Interviewer: The target is the HTH-type transcriptional repressor yvoA from Actinomyces: MSAYVPVRGAEGREVSQTRGMTTSARLRISLDSSSPEPVFSQICSAISSEVTFGRLQPGMRLPTTRALAAELQVAVNTVAKVYRELEIAGFVEGRGRQGTFIVDQSGTAGEREALRFTTSMRDLGLTREQALALVERAWG

The starting binder is a nanobody, with both chains numbered sequentially: QLQLVESGGGLVQAGGSLRLSCTASGSTDSMGWFRQGPGKEREFVAVISRNGANTYYVDSVKGRFTISRDNAKNTLYLQMNSLKSEDTAVYYCAANLEVLSPHLYWGKGTRVTVSS

A model of the two together, with the target as the first chain:
Amino acid sequence: MSAYVPVRGAEGREVSQTRGMTTSARLRISLDSSSPEPVFSQICSAISSEVTFGRLQPGMRLPTTRALAAELQVAVNTVAKVYRELEIAGFVEGRGRQGTFIVDQSGTAGEREALRFTTSMRDLGLTREQALALVERAWG
Amino acid sequence: QLQLVESGGGLVQAGGSLRLSCTASGSTDSMGWFRQGPGKEREFVAVISRNGANTYYVDSVKGRFTISRDNAKNTLYLQMNSLKSEDTAVYYCAANLEVLSPHLYWGKGTRVTVSS
Repeated sequence: MSAYVPVRGAEGREVSQTRGMTTSARLRISLDSSSPEPVFSQICSAISSEVTFGRLQPGMRLPTTRALAAELQVAVNTVAKVYRELEIAGFVEGRGRQGTFIVDQSGTAGEREALRFTTSMRDLGLTREQALALVERAWG
Repeated sequence: QLQLVESGGGLVQAGGSLRLSCTASGSTDSMGWFRQGPGKEREFVAVISRNGANTYYVDSVKGRFTISRDNAKNTLYLQMNSLKSEDTAVYYCAANLEVLSPHLYWGKGTRVTVSS
């Protein structure tokens, strides 16, 4: 049964393959209500560190925002914001109805900064053209 | 720059125990341990979240190793019990500086040798 034999690269990443299945990430997140750290930040830290330290690997699918919110007993909007921040930071990507997936962090720093910038500009209500004009002006 | 300095490695007989320490030059988000055995690739050992509430271990050390941290001292620990010859490796401390930082800072490592 060779279809699910793990392959481990130099970076310690393993990818399990089974025909016709998407590997789902199993999140084990404990929230500390006595911590001065906001719940939002605790969830961000838990997920991003699991990606960075290699337990959550590229191609794994996160729980839906609704499912994770129910599990953690937090508002759905809190989890939605967490997933958005993870996407801005380059840890995950949304794929529409297919869900949200862990992505490879090997992209360049320039690509990550561009995503952070464009997301910030959209949040401020700027169009693509307005954002480009700001870059042109700042670049000098 | 974040600096990480490991200590506590040494020679120990199989079945014995060691406690590794790693001191960071400042506050960190998550911290963890990796190891590299002779002729092998570096592998994950354990990770602990900033507040200590979330830990994860590679299966081969589960029940034998305990990760912990003391944030007042910026220090990470790995208590290693029931050591086996396959635990022989250079152990590296790793940490990311801030929430959502994908970059790991690394120590220079501390050698652990488990003799039979």

Every structure and outcome here is computed, and none is measured.

The first design is S30G. Binder S30 hydrogen-bonds to target S49 and rests against target F53. What happens?

Designer: Predicted binding is essentially unchanged, so the starting design remains the current lead. Glycine only grazes those residues, while binder R50 gains a salt bridge to target E37. The serine seems dispensable.

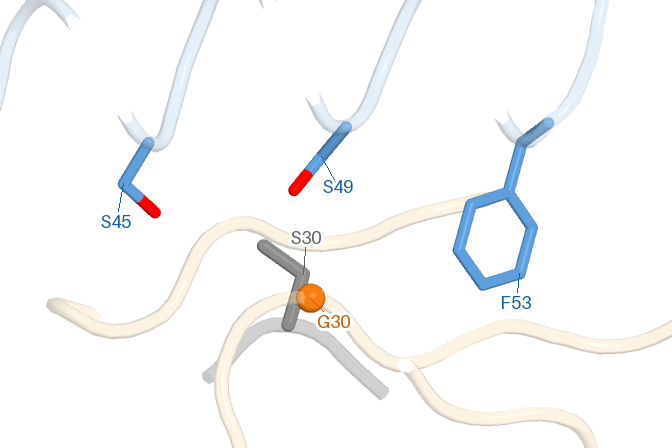
S30G beside target S45, S49 and F53, with the old side chain gray, the new one orange and target residues blue. In every panel, a dashed line is a polar contact in that particular model; only those that persist from model to model count as bonds in the text.

Interviewer: What about S30N/A53N, replacing that serine and an alanine that brushes target S30?

Designer: The calculation strongly disfavors it. Binder N30 hydrogen-bonds to target S45 but loses target F53, and binder N53 meets target S30. Extra bulk may be unwelcome, though neither edit is isolated.

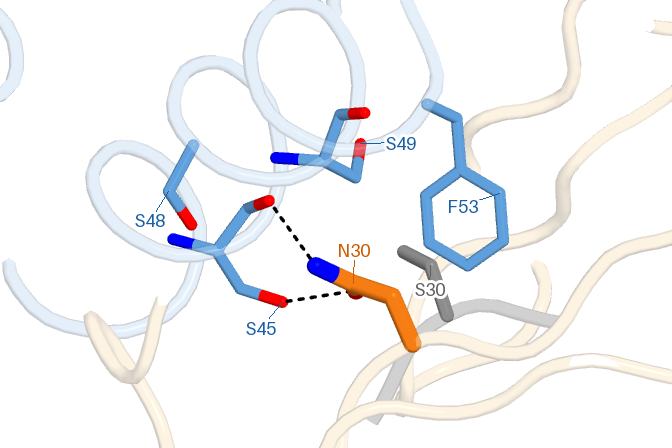
S30N with target S45, S48, S49 and F53.

Interviewer: Binder N54 lies against target S30 and hydrogen-bonds to its backbone. How does N54Y fare?

Designer: It is predicted to bind worse. The tyrosine contacts target R28 and hydrogen-bonds to target E50, but the backbone bond disappears and the binder shifts. The compact amide probably suits this loop better.

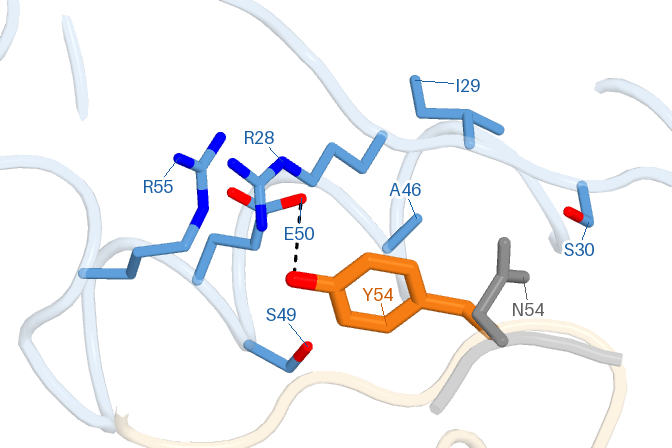
N54Y with target R28, S30, E50 and their neighbors.

Interviewer: In G32S/A94V, both original residues just reach target F53. What is the result?

Designer: Predicted binding is reduced, although both new side chains now press against that ring. They may crowd a space it already fills.

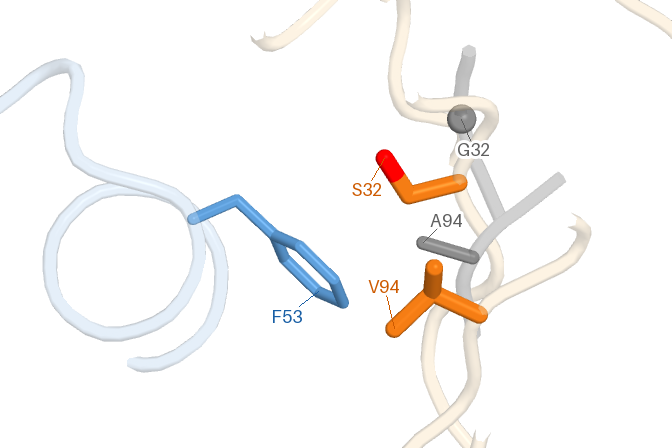
G32S/A94V with target F53.

Interviewer: S30G/V99L pairs the earlier glycine edit with a change to a valine touching target C44 and S45. And this one?

Designer: It is favored by the calculation and becomes the current lead. Leucine keeps those contacts and extends to target S41. Binder R50 and N51 gain hydrogen bonds to target S45 and Q42, respectively, and binder D29 no longer sits near the like-charged target E37. Since S30G alone is neutral, leucine's longer reach along the helix likely drives the gain.

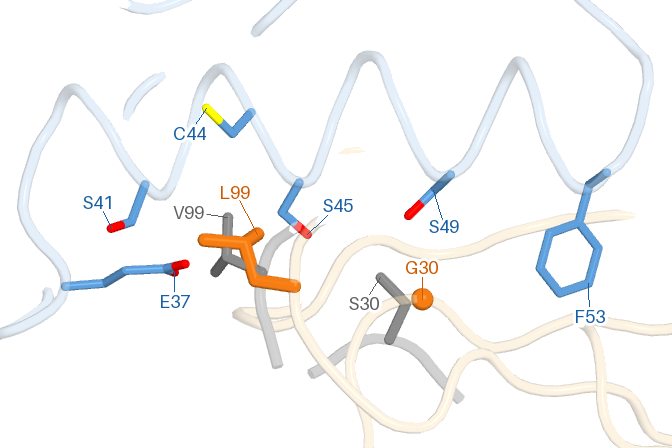
S30G/V99L with target E37, S41, C44, S45, S49 and F53.

Interviewer: Binder N96 touches target T52 and hydrogen-bonds to it. What does N96A do?

Designer: It is expected to enhance affinity, and it joins the current lead. Alanine has no persistent target contact, but binder S49 now meets target S45. Perhaps the old hydrogen bond does not repay the cost of burying an amide, or the smaller residue lets the surfaces settle together.

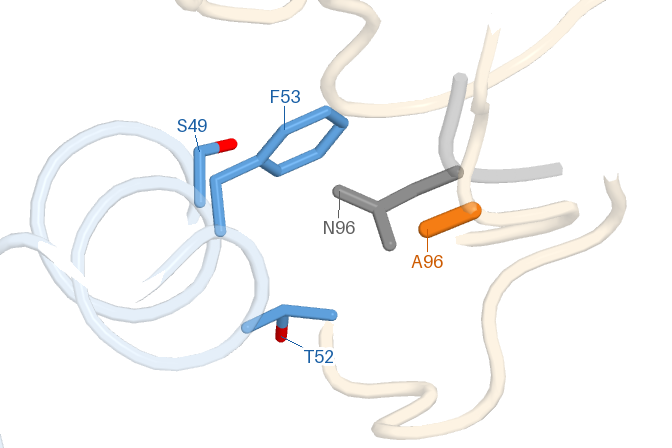
N96A with target S49, T52 and F53.

Interviewer: Next is A53Y/L104R. The alanine skims target S30 and D32, and the leucine sits against target T52 and F53.

Designer: That design is predicted to bind far worse. Tyrosine reaches target D32, and arginine keeps the leucine's partners while bonding to the backbone of target T52. However, the binder moves and its N51 loses a hydrogen bond to target E37. A charge beside the aromatic ring may be costly, but either edit could be responsible.

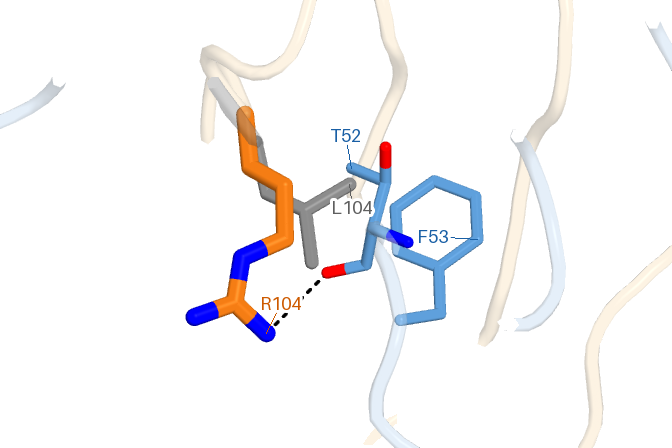
L104R with target T52 and F53.

Interviewer: Binder L99 covers target S41, C44 and S45. How about L99P?

Designer: It is computed to be very unfavorable. Proline gives up that patch and only grazes target S48. Binder D29, S49 and R50 also lose contacts with target S45, and new polar contacts elsewhere do not compensate. Proline probably lacks the reach and may constrain the loop.

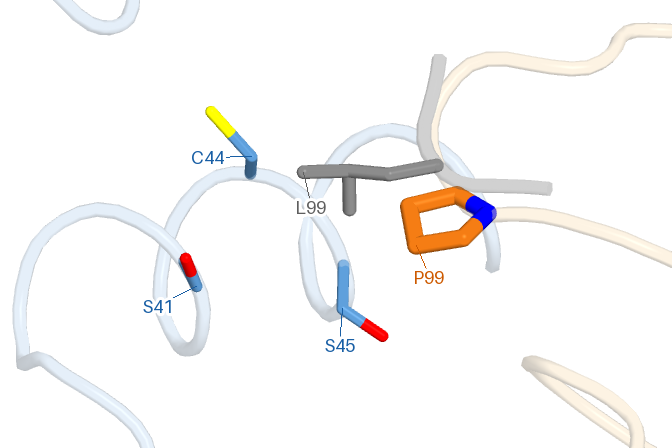
L99P with target S41, C44 and S45.

Interviewer: And A95M, at an alanine in marginal contact with target F53?

Designer: The calculation disfavors it. Methionine engages the ring no better. Binder L100 gains target A89 while binder D29 loses its packing against target S45, so the contacts offer no clear explanation.

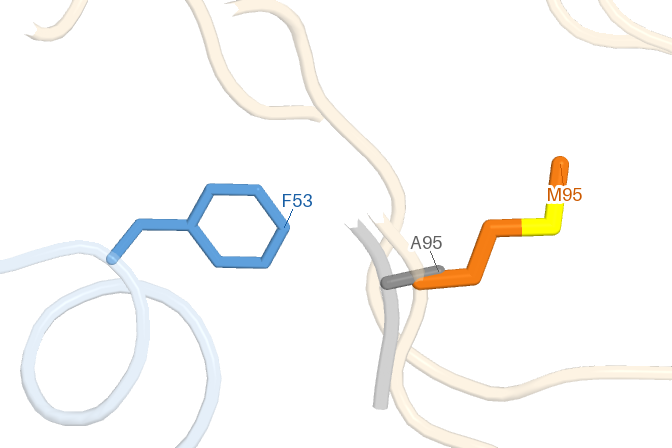
A95M with target F53.

Interviewer: L104I swaps the leucine against target T52 and F53 for its isomer. Does that matter?

Designer: Predicted binding is greatly reduced. Isoleucine retains target T52 but loses F53. The two side chains are similarly hydrophobic, so shape is the likely cause: leucine branches farther from the backbone, apparently where it can meet the ring.

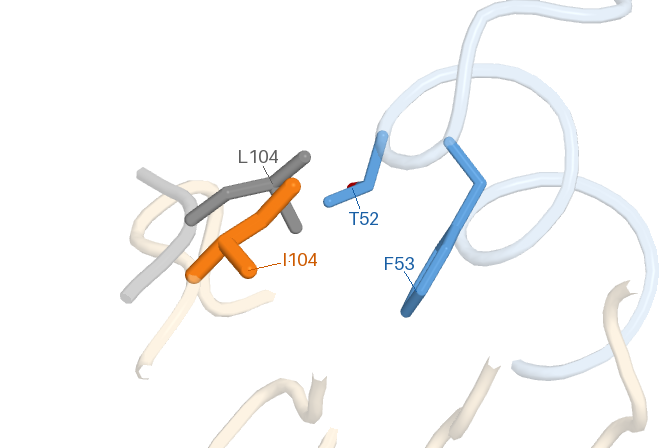
L104I with target T52 and F53.

Interviewer: Binder H103 hydrogen-bonds to target Y4. What comes of H103V?

Designer: Predicted binding is about the same, and the current lead keeps histidine. Valine makes no lasting target contact, which suggests that the hydrogen bond contributes little.

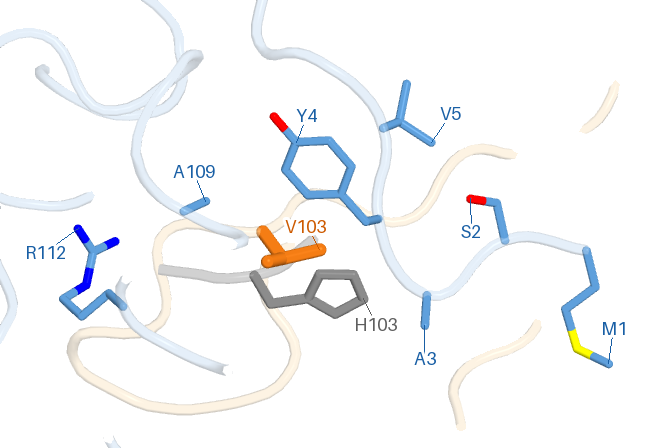
H103V with target Y4 and nearby residues, including A3, V5 and R112.

Interviewer: What about V47P/L104V? Both original residues lean on target F53, and the leucine also on target T52.

Designer: It is expected to reduce affinity sharply. Proline still meets the ring, but binder V104 scarcely reaches either partner, and binder P102 loses target F91. This fits a need for leucine's reach, although the proline could also disturb its strand.

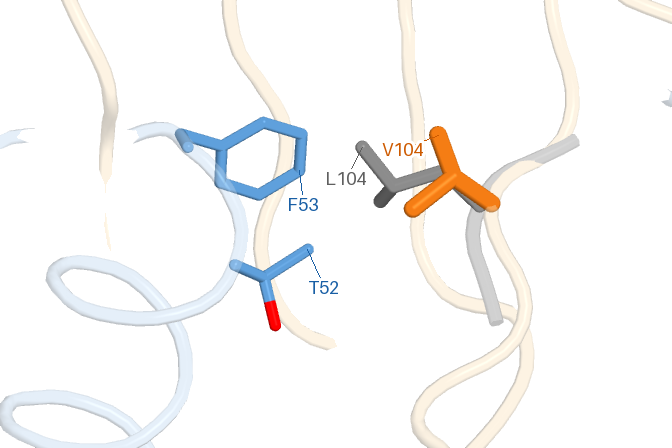
L104V with target T52 and F53.

Interviewer: Binder Y56 lies against target A10 and R55. How does Y56R turn out?

Designer: Predicted binding is improved, making this the current lead. Arginine forms a salt bridge with target E50 and hydrogen-bonds to the backbone of target L27 and R28. These interactions of its long, positive side chain plausibly outweigh repulsion from nearby target R55.

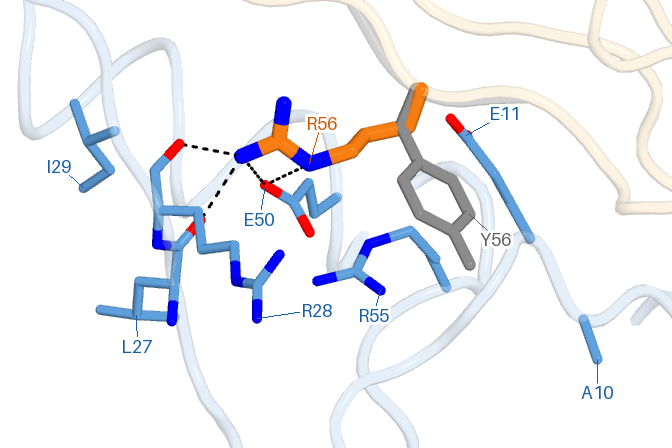
Y56R with target A10, L27, R28, E50 and R55.

Interviewer: Consider G30M/N51H. The glycine lightly touches target S45, S49 and F53, and the asparagine hydrogen-bonds to target E37 and Q42.

Designer: The pair is strongly disfavored by the calculation. Methionine meets target S49, while histidine lies against target P36 and E37, with a backbone hydrogen bond to E37 but no bond to Q42. The binder shifts and loses contacts with target S45. Bulk at binder position 30 may again interfere, but the two effects cannot be separated.

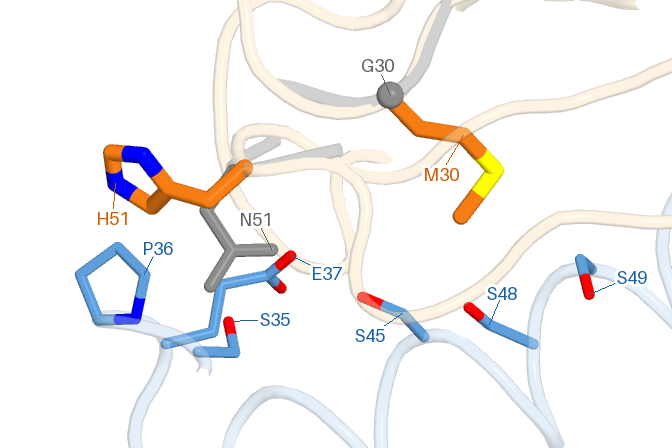
G30M/N51H with target P36, E37, S45 and S49, the old binder overlaid on the new pose.

Interviewer: And G32V, at the glycine that just brushes target F53?

Designer: It is predicted to bind much worse. Valine contacts the ring, but the binder is displaced. Its V47 loses target S49, its S49 loses target S45, and its R56 loses the bond to target R28. As with the earlier serine, a side chain here probably takes up room the ring needs.

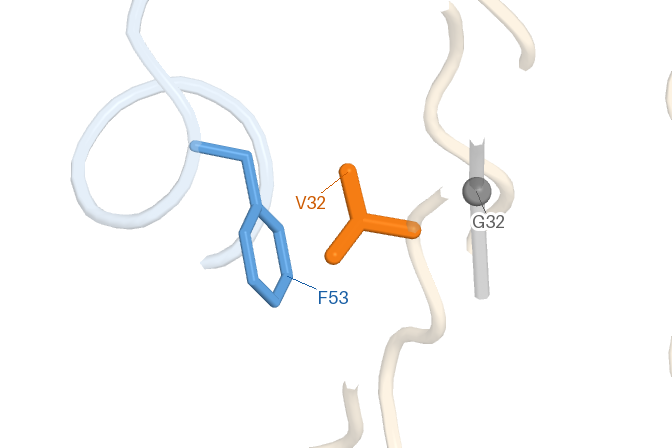
G32V with target F53.

Interviewer: Which design is best overall?

Designer: S30G/Y56R/N96A/V99L, which has a confidently modelled interface and is predicted to bind far better than the start: QLQLVESGGGLVQAGGSLRLSCTASGSTDGMGWFRQGPGKEREFVAVISRNGANTRYVDSVKGRFTISRDNAKNTLYLQMNSLKSEDTAVYYCAAALELLSPHLYWGKGTRVTVSS

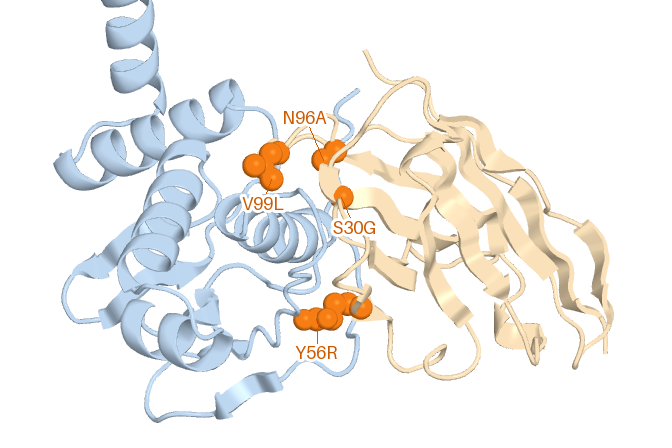
The final complex, with the target pale blue, the binder pale orange and side chains that differ from the start as orange spheres.

Interviewer: What does this target want from a binder?

Designer: The predictions favor a hydrophobic cradle for target F53, formed by binder F34, F44, V47, A94 and L104, with G32 leaving room. Leucine is preferred at binder position 104, and also at 99, where it spans target S41, C44 and S45. Binder L100 and P102 extend the nonpolar surface to target F91.

Around that core, they favor arginine at binder position 56 for target E50 and the nearby loop backbone, and asparagine at 54 for the backbone of target S30. Binder N51 adds hydrogen bonds to target E37 and Q42. Small residues suit binder positions 30, 95 and 96.

They argue against enlarging binder G32, placing tyrosine at 54 or proline at 99, or treating isoleucine as equivalent to leucine at 104. A new contact is no guarantee: every design here that shifts the binder's pose gains some, yet is predicted to bind worse.